# Shaping a minibinder against Immunity protein 50

This site on Immunity protein 50 posed a mixed chemical problem. Aromatic and aliphatic side chains lay among charged groups, on both strands and loops, so a partner had to cover nonpolar surface without stranding polar atoms away from water. All structures and binding effects described here were computed, not measured.

Target sequence: MDLIHLAGPDGDRCIVRVTGRFQPGVLTGHDILHADVLASASFVDARLDLYLFPHDLDSWEQQLSNLRPGQTASIGGERGLSLDIHMHEDGWLSIQVSDPDRLTTVLGTRPQGDWIAEHRGRLEQVRLAWPREVIETAPGAYEWSPNRKR

Starting 68-residue binder: SVQRRLRARDEDGNEATAYVEEEDGELVDALIKVDGRSDIFRAYLDEDDNAVVEFENGELVTYEFLDR

Predicted complex (target, then binder):
């Protein structure tokens, strides 16, 4: 299930494909999602691991909702793997995939239609497929949601 | 069981966030996210309640919790 799917007419692709929970049924790893980051162009073909915490999805939602031409939306780590999508005034996207221990590459694409609305829909589908089941019940304390099945 | 989020530090001063599971006041599990890395590591708890991580090169690193 693709959280991010951006493809250009020249065959460049950037895909963030959620594969499932990192550690299903383990309190500390259940709500962490694993994703494959697939970056493909004529000069590069890369597959990188991305681990998405619940706050990463919340941040991504907020950034998509606020994104305007001339601005950048980002997902990923501070100094680890990051994906930065810059929206140009003319509708082009510059997609930077940065992993400081492996590679940095920039891909370009012109998406068709309202790609922001599409990607908000993709995020909603990811959340429906892998709902958050560990919640903060008190400051600094996280527990299984009472609505979770045993 | 309760999950808590603790700051942790190794003997060289490298910091991490530990996602720990507590059961009846005892630590039973730890997941380490090292600052500045995209990988996450499952840790073993030693008898002093420190988190021990084995990195891909076989190196063992012990993290002490800072706010426990």

Each candidate was made from, and compared with, the best design so far, called the working design.

## The strands facing target L27, T28 and F53

Q3W + R4T was predicted to impair binding severely. On the binder's first strand, Q3 had hydrogen-bonded to the backbone of target L27 and rested against T28 and Y142, while R4 grazed target G140. No reliable complex emerged. Tryptophan may have been too bulky, but neither swap was isolated.

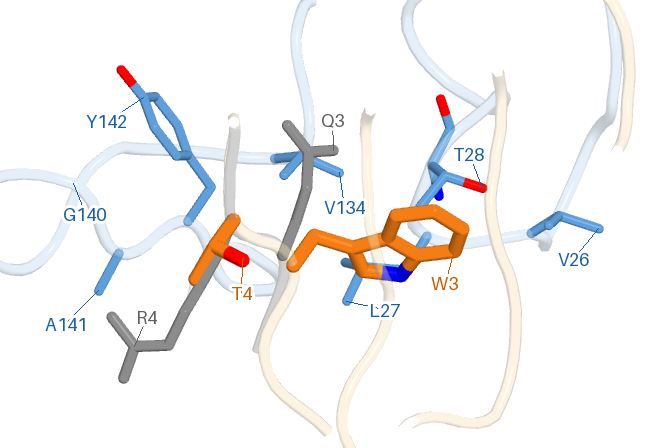
Q3W + R4T overlaid on the earlier pose near target L27, T28 and Y142, with old side chains gray, new ones orange and target residues blue. Dashes in these pictures mark polar contacts in a single prediction; the text counts only contacts that most of the models share.

E21L + I40V yielded a binder predicted to grip far less firmly. Binder E21, on strand two, had touched target L27, and I40, on strand four, had met target F22, I32, Y51 and F53. The swaps removed a charge and a methyl group, but the resulting pose was too uncertain to interpret.

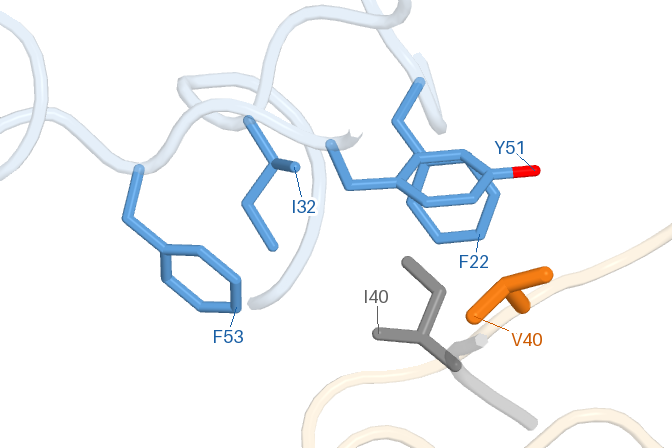
I40V among target F22, I32, Y51 and F53.

Computationally, the binder carrying E21Q + L31I bound much less favorably than the working design, with no dependable placement. On strand three, binder L31 had lain against target F22 and T28. Both swaps roughly preserved size, suggesting that charge or branching mattered.

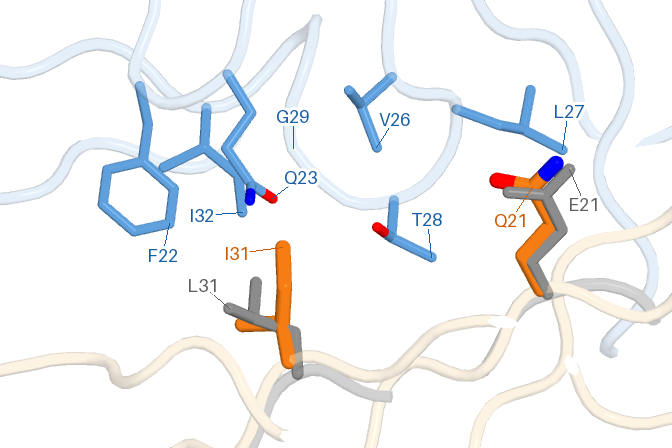
E21Q + L31I beside target F22, L27 and T28.

For Q3M + L31I, the predicted binding verdict was steady, and the starting design stayed. Binder M3 lost the side-chain hydrogen bond to target L27 but retained its packing and its backbone pairing with target Y142, while I31 kept leucine's partners. Elsewhere, gains and losses were mixed: binder D39, for example, formed a salt bridge with target R102 but approached the like-charged D49. This tolerance of I31 cast suspicion on E21Q in the preceding candidate.

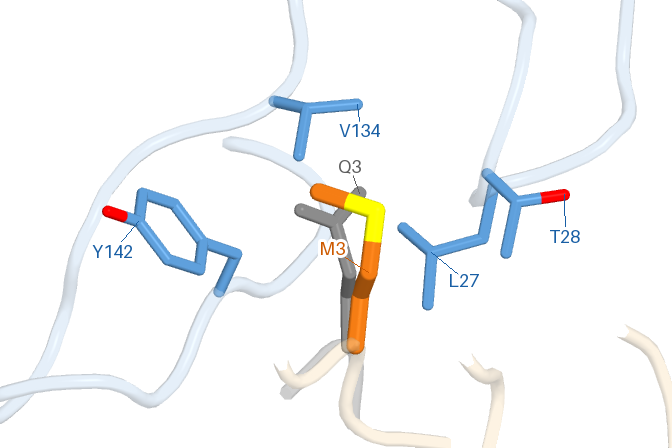
Q3M beside target L27, T28, V134 and Y142.

Y19E + S38H was expected to weaken binding greatly. Binder Y19, on strand two, had covered target T28 and F53, whereas loop residue S38 only brushed target Y51, G80 and L81. Putting a carboxylate beside a phenyl ring was a plausible cost, though no trustworthy pose confirmed it.

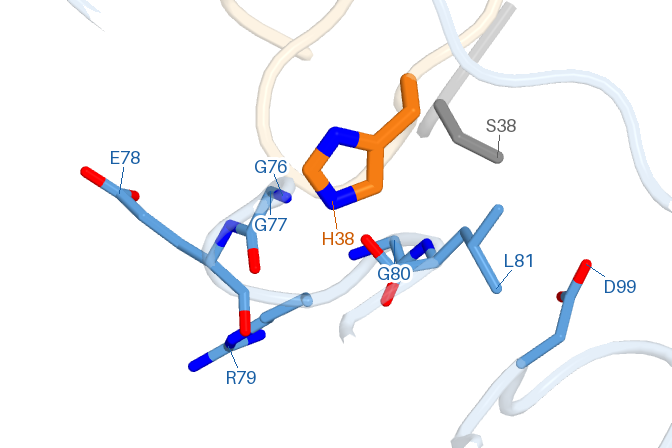
S38H overlaid on the earlier pose near target E78, R79, G80 and L81.

R5V + E21W gave a binder expected to hold the target far more loosely. Binder R5 had leaned on target Y142, and E21 on target L27. Two flexible, charged side chains became hydrophobic ones of different shape, and no clear docking remained to separate their effects.

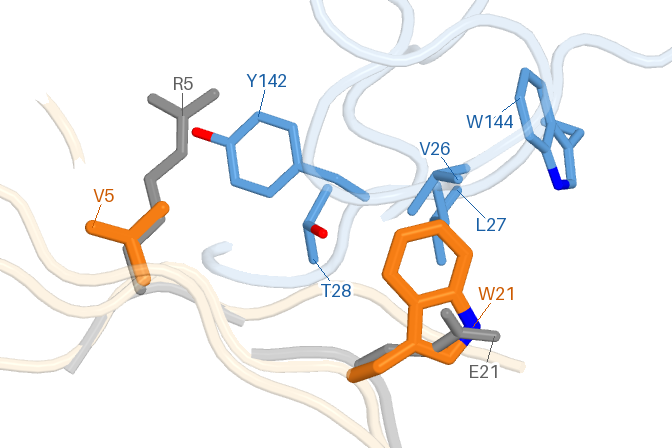
R5V + E21W overlaid on the earlier pose near target L27 and Y142.

In the calculations, Q3F + Y19L bound very unfavorably compared with the working design and lacked a credible pose. A rigid ring replaced the glutamine beside target L27 and Y142, while the binder's ring against target F53 disappeared. Either could have spoiled the fit.

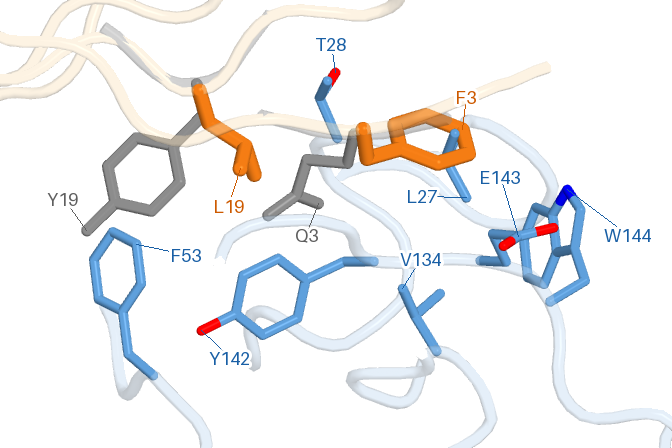
Q3F + Y19L overlaid on the earlier pose near target L27, F53 and Y142.

With L31I + S38D, the modelled verdict was much worse binding, without a settled complex. Isoleucine had already been accommodated against target F22 and T28, so the likelier culprit was binder D38, whose charge may have been poorly suited to the surface near target G80 and L81.

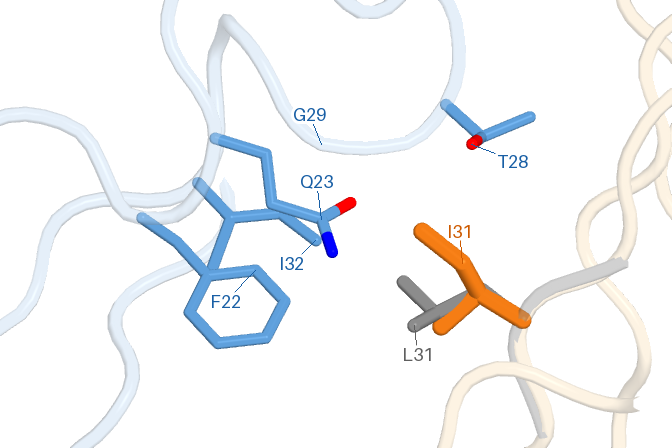
L31I overlaid on the earlier pose near target F22, T28 and I32.

Q3F + L60R was predicted to damage binding heavily, leaving the binder's placement unresolved. Binder L60, on strand seven, had made no lasting target contact. An aromatic residue crowding target L27 and Y142 was again suspect, although the arginine might have disturbed the binder's own fold.

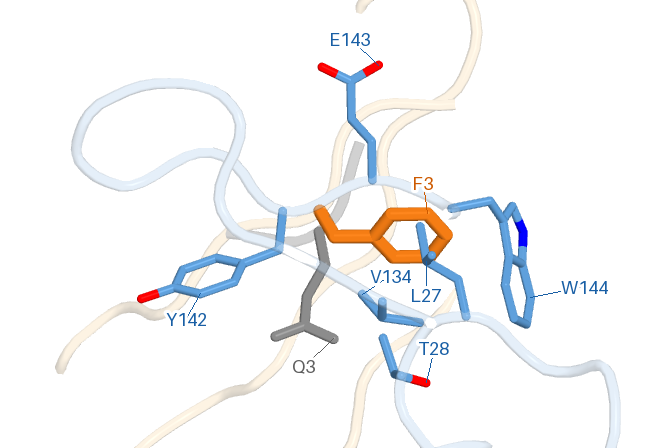
Q3F overlaid on the earlier pose near target L27, T28 and Y142.

R4T + D29N produced a far weaker predicted grip and no reliable pose. Binder D29, on strand three, had hydrogen-bonded to target T28, while R4 scarcely reached target G140. These modest contacts did not explain so large a loss, though both candidates containing R4T had now fared badly.

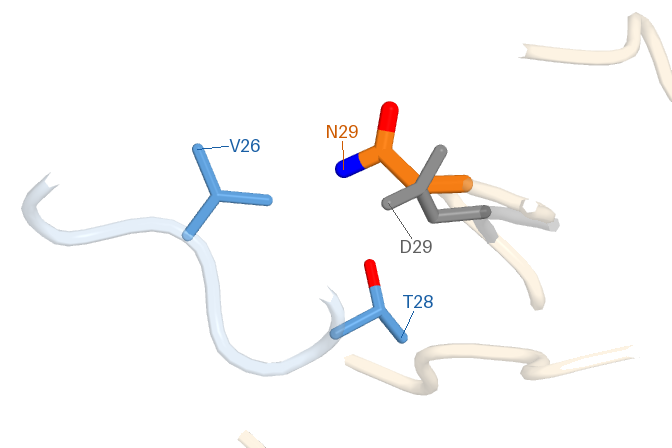
D29N overlaid on the earlier pose near target V26 and T28.

## The aromatic patch and the target loop around R79

Computationally, the binder carrying Q3M + I40V bound more favorably, and it became the working design. Binder M3 again nestled against target L27, T28 and Y142. The shorter V40 gave up target I32 but kept F22, Y51 and F53. New hydrogen bonds involving the backbone joined binder D35 to target R79 and binder G36 to target E78. The smaller valine may have let this loop settle closer, although it was never tested alone.

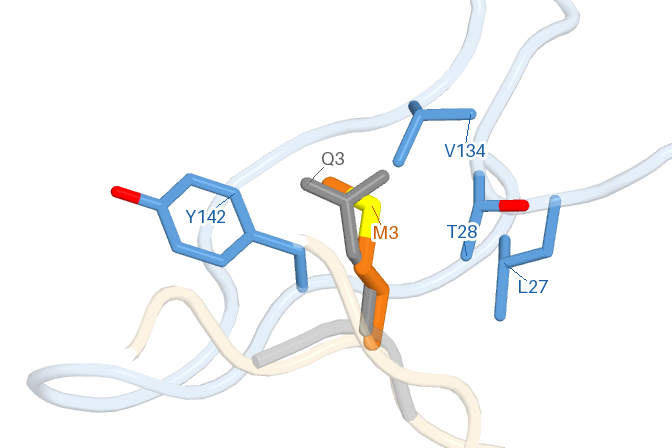
Q3M among target L27, T28, V134 and Y142.

For D29H + G36E, the computed verdict was worsened binding, and the pair was dropped. Binder H29 touched target V26 in place of the hydrogen bond to T28. Binder G36 had bonded to the backbone of target E78, R79 and G80, whereas E36 made no stable contact, and neighboring D35 also lost its bond. Glycine may have allowed a loop shape that glutamate could not readily adopt.

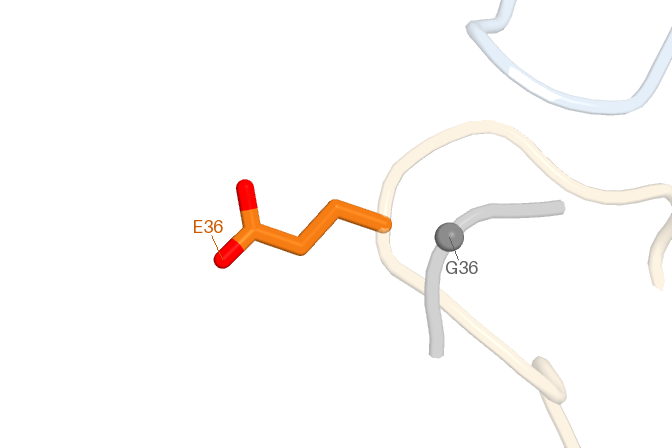
G36E, with the old binder overlaid on the new pose.

D29N + L31I was predicted to improve binding, and both swaps were carried forward. Local contacts actually thinned: binder N29 only skimmed target V26 and T28, and I31 kept target T28 but left F22. However, binder R42 now met F22, while R37 hydrogen-bonded to the backbone of target R79 and lay against G80. The benefit therefore seemed indirect.

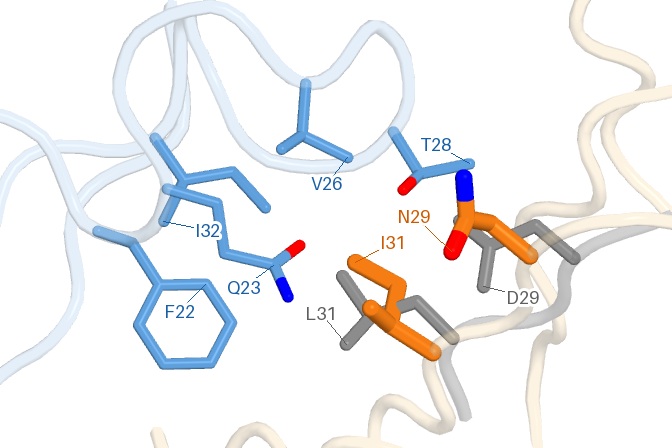
D29N + L31I beside target F22, V26 and T28.

## The target strand at Y142 and the adjoining surface

R4F + V34M yielded a binder predicted to grip more firmly, which became the working design. Where binder R4 had only grazed target G140 and A141, F4 packed against A141, and binder R5 gained contact with G140. Binder loop position 34 had no persistent target contact before or after. The ring meeting alanine's methyl group offered the simpler explanation, but a contribution from M34 could not be excluded.

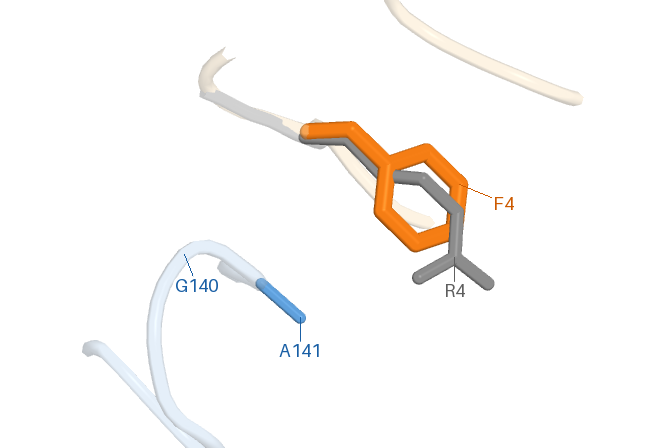
R4F beside target G140 and A141.

As modelled, R5I + K33R bound comparably to the working design and was not retained. Binder R5 had formed a salt bridge with target E136 and hydrogen bonds with G140 and Y142, whereas I5 merely rested on Y142. On strand three, binder R33 preserved lysine's contact with target F53, adding a salt bridge to D56 and a hydrogen bond to the Y51 backbone. Gains and losses may have cancelled.

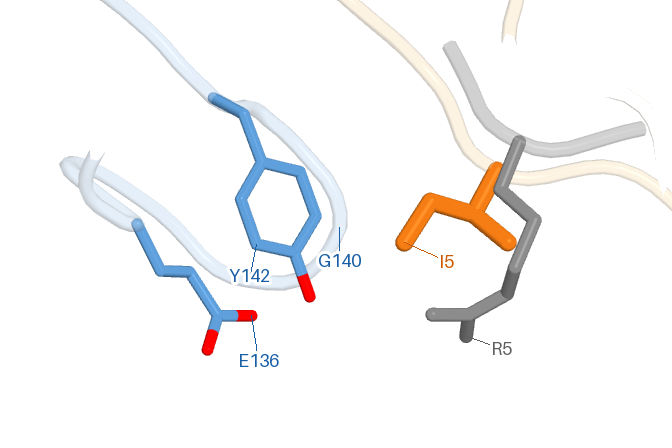
R5I beside target E136, G140 and Y142.

For I31Q + D35Q, the predicted verdict was sharply worsened binding, with no convincing complex. Binder I31 had sat against target T28, while D35 by then hardly reached target R79. A polar amide at the formerly hydrophobic position 31 was a plausible liability, though the loop swap could also have contributed.

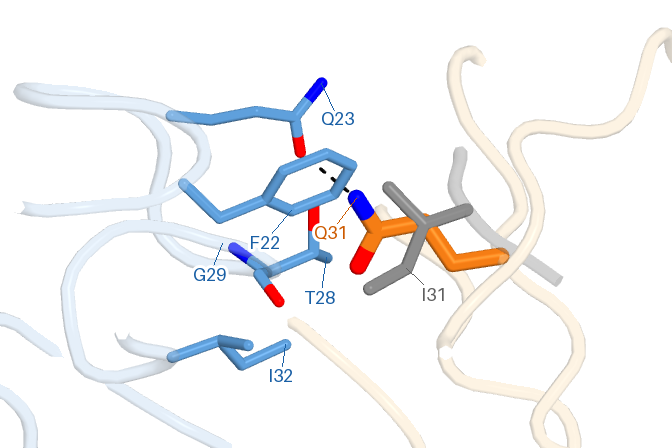
I31Q beside target F22, T28 and I32.

M3F + V40G was expected to impair binding drastically, and no secure pose was found. Phenylalanine replaced the pliable methionine against target L27, T28 and Y142, while glycine removed the side chain facing target F22, Y51 and F53. Crowding at one site and a cavity at the other were both reasonable inferences.

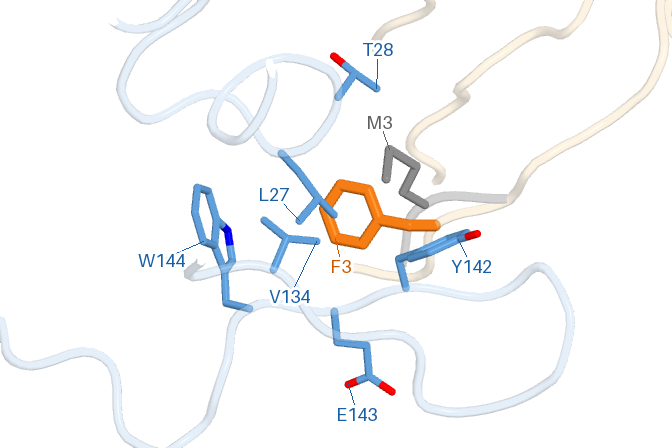
M3F overlaid on the earlier pose near target L27, T28 and Y142.

## The interface as a whole

The best design carried Q3M + R4F + D29N + L31I + V34M + I40V. It was predicted to bind far better than the start, through a confidently modelled interface.

Final sequence: SVMFRLRARDEDGNEATAYVEEEDGELVNAIIKMDGRSDVFRAYLDEDDNAVVEFENGELVTYEFLDR

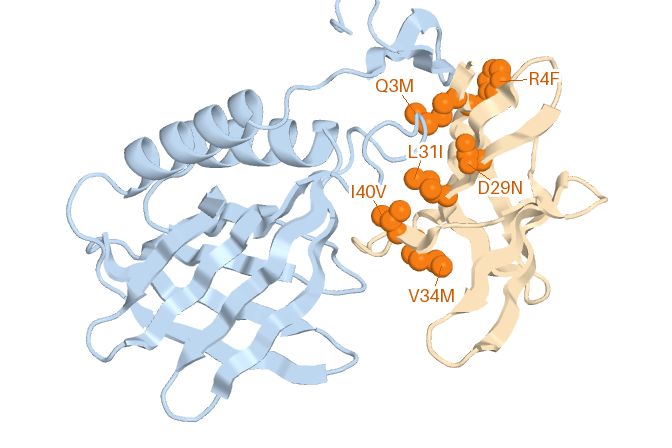
The final complex, with the target pale blue, the binder pale orange and side chains that differ from the start as orange spheres.

The predictions favored a first strand paired with the backbone of target G140 and Y142, carrying flexible methionine at binder position 3 and phenylalanine at 4. Binder R5 reached target E136, though it was replaceable alongside K33R. Around target T28 and the aromatic patch, they favored aliphatic residues at binder positions 31 and 40, with binder Y19 and K33 against target F53. In the binder loop, they favored G36 for backbone bonding and R37 for contact with target R79 and a salt bridge to D101.

The predictions disfavored candidates with aromatics at binder position 3, threonine at 4, glutamine at 31, glutamate at 36, glycine at 40, or replacements of Y19, E21 or S38. Because every swap was made in a pair, these preferences remained inferences: I40V, L31I and D29N each appeared in a poorly rated candidate before joining the best design.